Designing a minibinder against RusA

The target is the crossover junction endodeoxyribonuclease RusA.

Target sequence: MIHLTLPYPPTVNHYWGTAGKRRYIKPDGIKFRNAVVAIVLQNKADKKLSERVMVDIKAYMPDRRKRDLDNINKAIFDALIHSGVILDDEQIDVLHSERKEVIKGGRIELSISKLGA

Starting binder: GEEEERLRRLEFLLKNAVDSYEGYFSDEAIERRYKIAATGDIDKLYEEMTKETDDEEIKELMKELFEIIKKHLQ

Backbone model:
């Protein structure tokens, strides 16, 4: 089991942008990816898991504004792939997400475990 | 051993860094960037990637990433 504490990610609209027909990562997305790389390397969690996995997300919300719980998923999965924790979000067979209490600025408590045969 | 694992992790992260900024740079130098990434030469890769952009915010974010990688894998 891998356990990581991550910053609260930007929304998809603040993570990805378009220039004509081309997609690119926005500065806020780059900042999030960099923070995740630092956390992953600190914890030696770049295991490049290729197995089927369960991902558990406990989202401590950044404020009391109304927010869809699943808006953060693409940013989290992107950062896990780019930091080398997993190889492809297609390998996620079980996703648990839970809205937790508000913490100023927010926080993500993330667990990744291999699914049995 | 430990040194081979460090170099493997370094190469993986440097190649991912090249891919992370793909939308900001031309494709014509991508093979050169990958070859530098495979050597593990972080400073040379930074110089190669930043010579195509005048965007100071993007250059600072790239530098931040490479300093994170140096800290943990040098």
């Amino acid at each position: 089991m891998i356990h990581l504490t991550l910053p609260y990610p930007p929304t998809v609209n603040h993570y990805w942008g378009t220039a004509g027909k081309r997609r690119y990562i926005k500065p806020d997305g780059i900042k999030f990816r960099n923070a995740v790389v630092a956390i992953v390397l600190q914890n030696k969690a770049d295991k490049k898991l290729s197995e089927r996995v369960m991902v558990d997300i406990k989202a401590y919300m950044p404020d009391r504004r109304k927010r869809d719980l699943d808006n953060i998923n693409k940013a989290i999965f992107d950062a896990l792939i780019h930091s080398g924790v997993i190889l492809d979000d297609e390998q996620i067979d079980v996703l648990h997400s839970e809205r937790k209490e508000v913490i100023k600025g927010g926080r993500i408590e993330l667990s990744i475990s291999k699914l049995g045969a | 051993g430990e040194e081979e694992e460090r170099l493997r992790r370094l190469e993986f992260l440097l190649k991912n860094a090249v891919d992370s900024y793909e939308g900001y740079f031309s494709d014509e130098a991508i093979e050169r960037r990958y070859k530098i990434a495979a050597t593990g030469d972080i400073d040379k890769l930074y110089e190669e990637m930043t010579k195509e952009t005048d965007d100071e915010e993007i250059k600072e974010l790239m530098k931040e990433l490479f300093e994170i990688i140096k800290k943990h894998l040098q």

All structures and effects on binding described here come from computation, and none from experiment.

Trial 1. Isoleucine goes in place of Arg9 and glutamate in place of Gly23, both in the binder's first helix. Arg9 forms a salt bridge with Asp46 in a target loop, while Gly23 only grazes the target's Arg22 and Arg23. The prediction flags a possible loss of affinity. Ile9 merely rests against Asp46, Glu23 pairs with Arg22, and the binder's Ser20 loses its hydrogen bond to the target's His82. The new salt bridge may be a poor trade for the old, though either mutation could be responsible. The starting design remains the baseline.

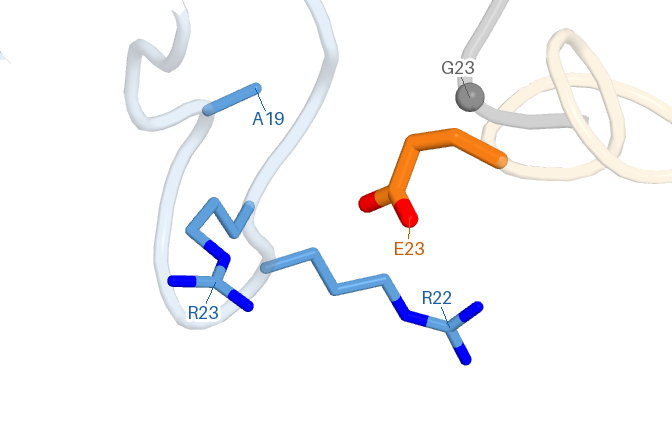
Glutamate in place of Gly23 beside the target's Arg22 and Arg23, with the old side chain gray, the new one orange and target residues blue. Only one of the repeated predictions is pictured each time, with dashes for its possible hydrogen bonds; only those that persist from model to model count as bonds in the text.

Trial 2. Histidine goes in place of Leu13, a first-helix residue lying against the target's Leu41 and Ser83. Predicted binding improves, and this becomes the baseline. His13 keeps both contacts and adds a hydrogen bond to the target's Asp46, while the binder's Leu73 now reaches Leu41. Histidine probably suits this border between nonpolar and charged surface because its ring can both pack and donate a hydrogen bond.

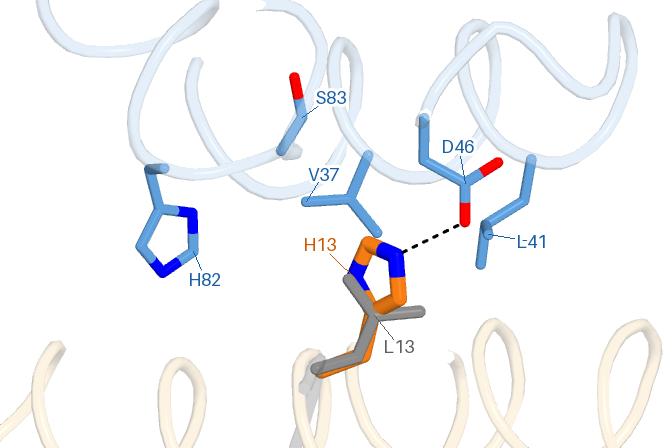
Histidine in place of Leu13, with the target's Leu41, Asp46 and Ser83.

Trial 3. Arginine goes in place of Asn16, which sits a turn further along, touching the target's His82 and making hydrogen bonds with it that involve both backbones. In the model, the variant binds about as favorably as the baseline and is not kept. Arg16 still lies against His82 but bonds to the backbone of the target's Ile81 instead, apparently an even exchange.

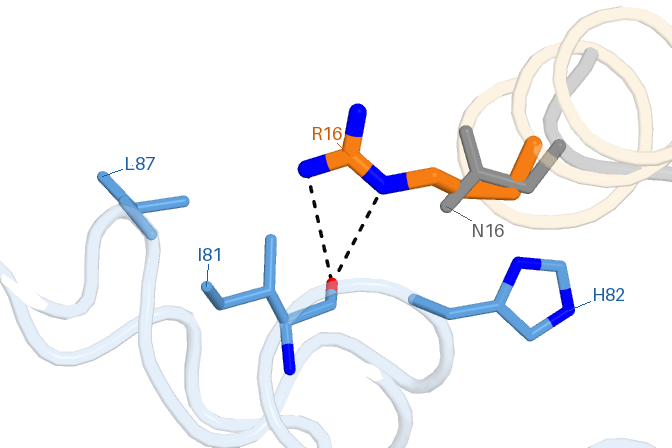
Arginine in place of Asn16, near the target's Ile81 and His82.

Trial 4. Proline goes in place of Leu61 in the binder's fourth helix. The leucine covers Pro27, Ile30 and Lys31 on a target helix, and its backbone hydrogen-bonds to Asn34. The computed verdict is an equivalent binder, so the baseline stands. Pro61 retains only Ile30 and the backbone bond, and the binder's Glu64 and Ile68 also lose contacts. The binder's Tyr24 settles against the target's Ile25 and Ile30, which may compensate for a residue that usually strains a helix.

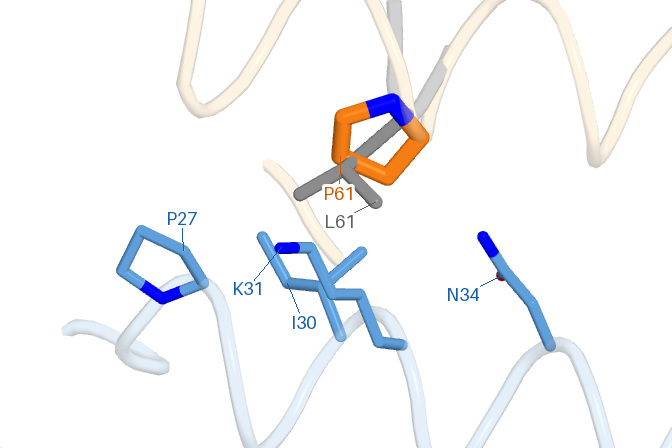
Proline in place of Leu61, facing the target's Pro27, Ile30, Lys31 and Asn34.

Trial 5. Glycine in place of Leu61 removes the side chain that touches the target's Pro27, Ile30 and Lys31. The model suggests little change in affinity, and leucine stays. Gly61 holds only the backbone bond to Asn34, a target residue that the binder's Glu64 now also leans on. The leucine's packing seems to contribute less than its extent would suggest.

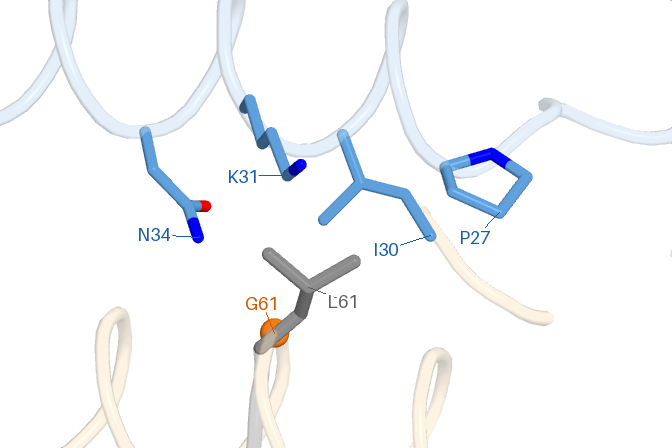
Glycine in place of Leu61, opposite the target's Pro27, Ile30, Lys31 and Asn34.

Trial 6. Glutamine goes in place of Tyr21 and glutamate in place of Gly23. In the baseline, the tyrosine rests on the target's Ile30 and the glycine skims the target strand from Arg22 to Tyr24. Predicted binding is severely impaired, and the pair is dropped. The model cannot place this binder with confidence, so there are no new contacts to interpret. Glu23 has now appeared in two setbacks, hinting that space beside the strand is limited, but a polar glutamine facing Ile30 could also be at fault.

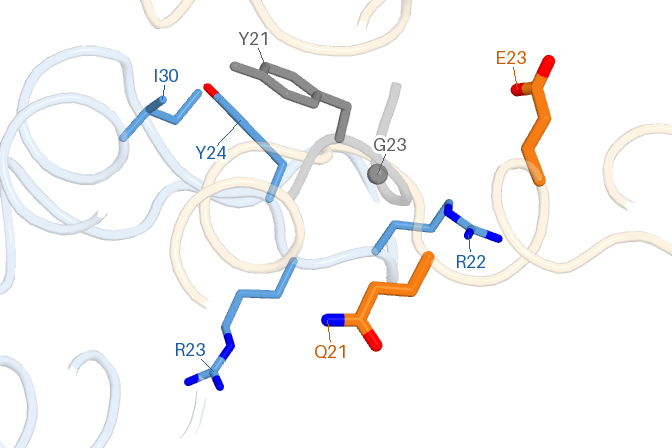
Glutamine in place of Tyr21 and glutamate in place of Gly23, laid onto the baseline's pose near the target's Arg22, Arg23, Tyr24 and Ile30.

Trial 7. Leucine goes in place of Tyr21, the binder's contact with the target's Ile30, and alanine in place of Glu22, which just brushes the target's Arg22. The modelled complex is about as favorable as the baseline, which is retained. Leu21 hardly reaches Ile30, and Ala22 has no lasting contact. Neither original side chain appears essential.

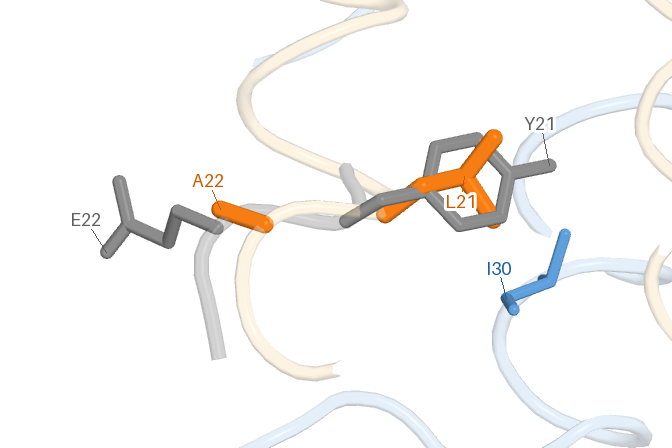
Leucine in place of Tyr21 and alanine in place of Glu22, with the target's Ile30.

Trial 8. Phenylalanine goes in place of Asn16 and leucine in place of His72. The asparagine hydrogen-bonds with the target's His82, while the histidine, late in the fourth helix, lies on the target's Leu41 and Gln42. The prediction is a weaker binder, and neither mutation is kept. Phe16 packs against Ile81 and His82 without any hydrogen bond, Leu72 keeps the histidine's partners, and the binder's Ile68 slips off the target's Val37. The lost hydrogen bonds could matter, but this trial cannot separate the two mutations.

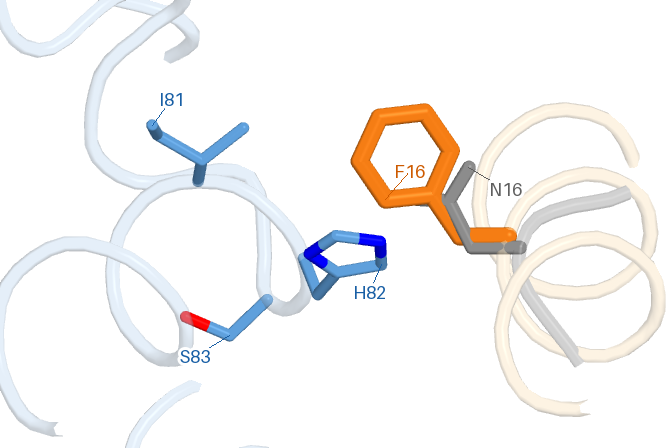
Phenylalanine in place of Asn16, beside the target's Ile81, His82 and Ser83.

Trial 9. Leucine goes in place of His72 alone, over the target's Leu41 and Gln42. The calculation points to a possible drop in affinity, so histidine stays. Leu72 touches the same two residues, but the binder's Ile68 again loses the target's Val37. A branched side chain may seat the helix less well than a flat ring does. This mutation could account for the previous result without any harm from Phe16.

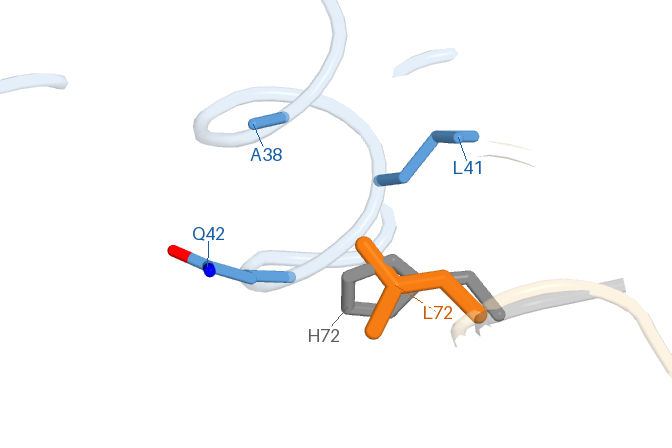
Leucine in place of His72, near the target's Ala38, Leu41 and Gln42.

Trial 10. Valine goes in place of Leu61, which spans the target's Pro27, Ile30 and Lys31. Computed binding is sharply impaired, and the baseline holds. Val61 gives up Pro27 but keeps Ile30, Lys31 and the backbone bond to Asn34. The contacts do not explain so large a loss. Nor does valine's modest helix preference, since proline and glycine are poorer helix formers, touch less of the target and are tolerated here.

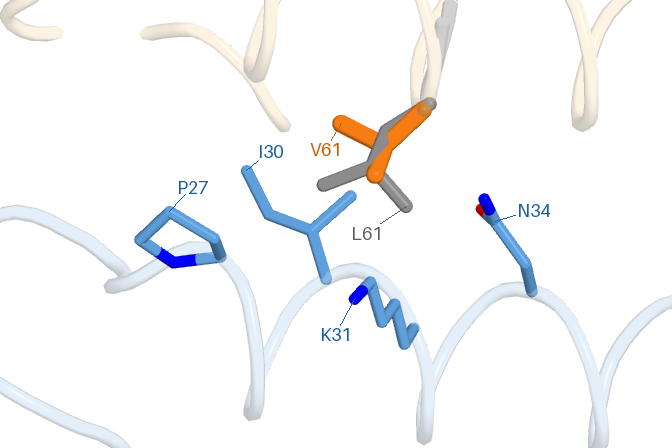
Valine in place of Leu61, with the target's Pro27, Ile30, Lys31 and Asn34.

Trial 11. Phenylalanine goes in place of His72, against the target's Leu41 and Gln42. In the model, the variant binds as favorably as the baseline and is not adopted. Phe72 keeps both partners, with no contacts lost elsewhere. Set beside the leucine result, this suggests that the flat ring matters more than histidine's polar atoms.

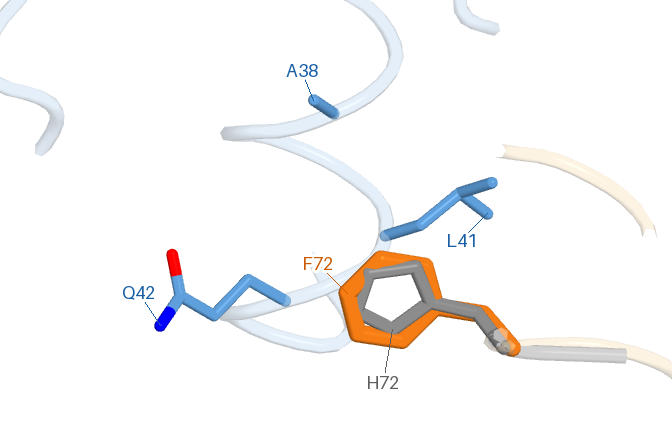
Phenylalanine in place of His72, near the target's Ala38, Leu41 and Gln42.

Trial 12. Tryptophan goes in place of the binder's Tyr24, which lies against the target's own Tyr24 and hydrogen-bonds to the backbone of Ile25. The predicted verdict is a comparable binder, leaving the baseline unchanged. Trp24 preserves both interactions, plausibly because it too is an aromatic hydrogen-bond donor. Nearby, the binder's Ser20 loses its side-chain bonds to the target's Arg33 and His82 but reaches Arg33 through its backbone, while the binder's Glu22 gains a salt bridge to Arg33 and a backbone bond to Ile25.

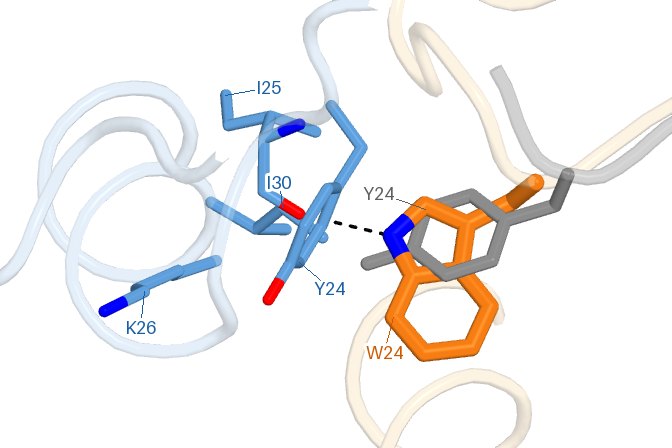
Tryptophan in place of the binder's Tyr24, with the target's Tyr24, Ile25 and Ile30.

Trial 13. Methionine goes in place of Asn16, the partner of the target's His82, and valine in place of Tyr21, which rests on the target's Ile30. Affinity is expected to change little, and the pair is not carried forward. Met16 keeps the packing and its own backbone bond to His82, Val21 makes no steady contact, and the binder's Ser20 lets go of the target's Arg33. Unless the mutations offset each other, both positions seem fairly forgiving.

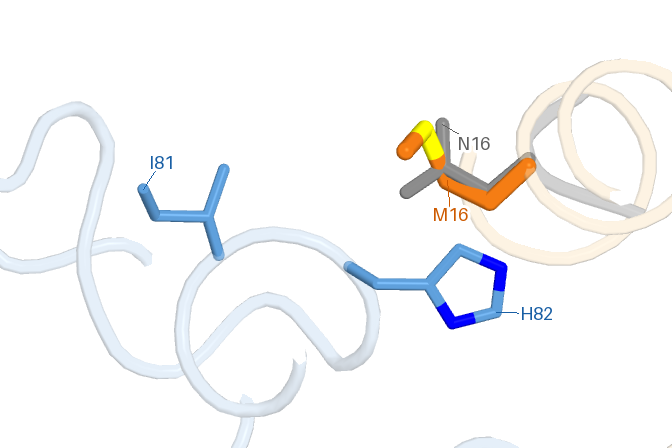
Methionine in place of Asn16, beside the target's Ile81 and His82.

Trial 14. Glutamine goes in place of Arg9 and valine in place of Tyr21, the residues that meet the target's Asp46 and Ile30, respectively. Modelled binding is impaired, so the baseline stays. Gln9 trades the salt bridge for a neutral hydrogen bond, Val21 scarcely touches Ile30, and the binder's Ser20 loses its bonds to the target's Arg33 and His82. Because Val21 is tolerated in the previous pairing, the missing positive charge is the likelier cause, though it is not tested alone.

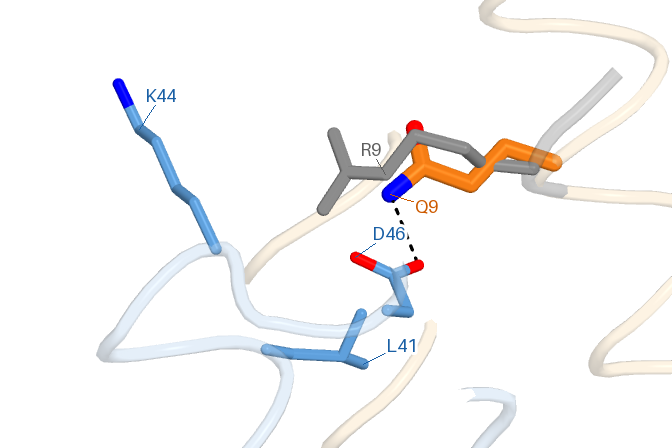
Glutamine in place of Arg9, near the target's Leu41, Lys44 and Asp46.

Trial 15. Tyrosine goes in place of Ile68, a fourth-helix residue nestled against the target's Asn34, Val37 and Ala38. The variant is computed to bind about as well as the baseline, and isoleucine stays. Tyr68 touches only Ala38, and the binder's Glu64 loses its hydrogen bond to Asn34. As in trial 4, the binder's Tyr24 gains contact with the target's Ile25 and Ile30, perhaps making up the difference.

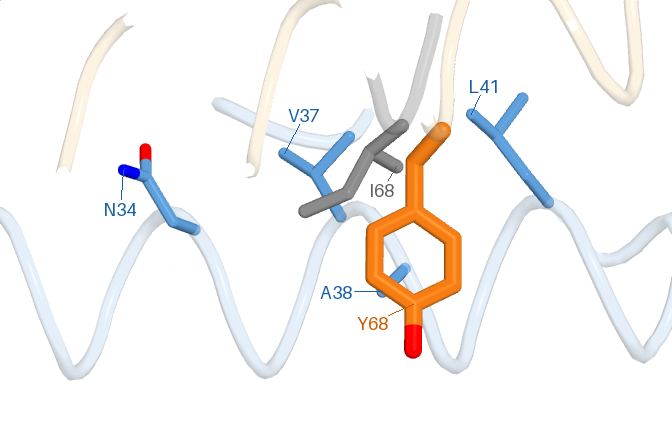
Tyrosine in place of Ile68, facing the target's Asn34, Val37 and Ala38.

Trial 16. Histidine goes in place of Arg9 and isoleucine in place of the binder's Tyr24. The arginine pairs with the target's Asp46, and the tyrosine engages the target's Tyr24 and the Ile25 backbone. The predicted verdict is a poorer binder, and both mutations are discarded. His9 hydrogen-bonds to the target's Asp46 and Lys48 but forms no salt bridge, while Ile24 has no stable contact. Losing either the charge pair or the aromatic hold on the strand could explain the decline.

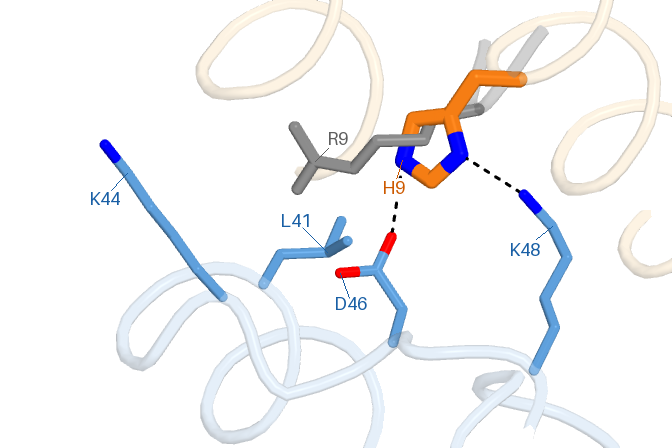
Histidine in place of Arg9, with the target's Asp46 and Lys48.

Trial 17. Arginine goes in place of Asn16, which bonds with the target's His82, and alanine in place of Leu65, which lies on the target's Asn34 and Val37 from the fourth helix. The model indicates a possible gain in affinity, and this becomes the baseline. Arg16 again bonds to the Ile81 backbone and rests on His82, while Ala65 only grazes Asn34. The binder's His13 and Glu64 gain packing against the target's Asp46 and Asn34, respectively, although Ser20 loses its bond to His82. Since Arg16 alone changes little, the gain seems to need Ala65, by itself or with the arginine. The smaller side chain may let its neighbors settle closer.

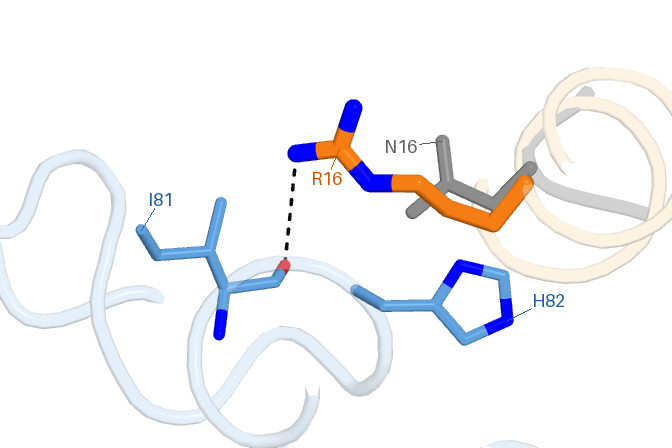
Arginine in place of Asn16, against the target's Ile81 and His82.

The best design carries His13, Arg16 and Ala65. It has a confidently modelled interface and is predicted to bind far better than the starting design.

Final binder: GEEEERLRRLEFHLKRAVDSYEGYFSDEAIERRYKIAATGDIDKLYEEMTKETDDEEIKELMKEAFEIIKKHLQ

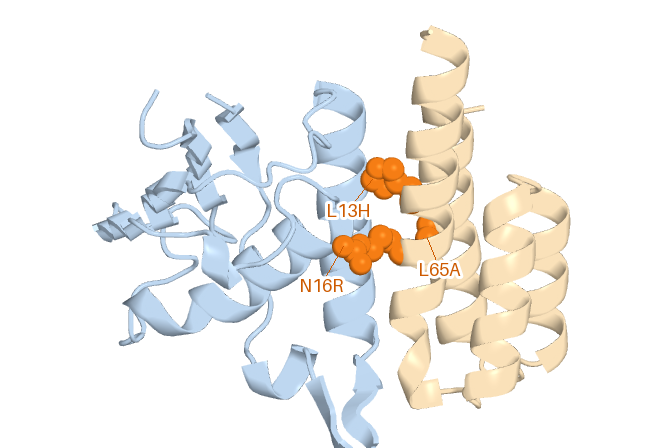
The final complex, with the target pale blue, the binder pale orange and the side chains that differ from the start shown as orange spheres.

The predictions favor a binder that meets this target with its first and fourth helices. At the target's Asp46, they favor arginine at binder position 9 and, at 13, a histidine that can hydrogen-bond while packing on Leu41 and Ser83. Beside these, the binder's Phe12 covers the target's Lys48 and Gly84, and Ser20 bonds to Arg33. Position 16 accepts several side chains against the target's His82, with arginine favored in combination with alanine at 65. The target's strand appears to suit glycine at binder position 23 and an aromatic hydrogen-bond donor at 24. Along the target helix from Asn34 to Leu41, the favored arrangement has glutamate at binder position 64, isoleucine or tyrosine at 68 and a flat ring at 72.

The clearest things to avoid, according to the predictions, are valine at 61, even though that position tolerates losing its side chain, and leucine at 72. Replacing Arg9, putting glutamate at 23, glutamine at 21 or isoleucine at 24 also looks unfavorable, but that evidence comes only from paired mutations.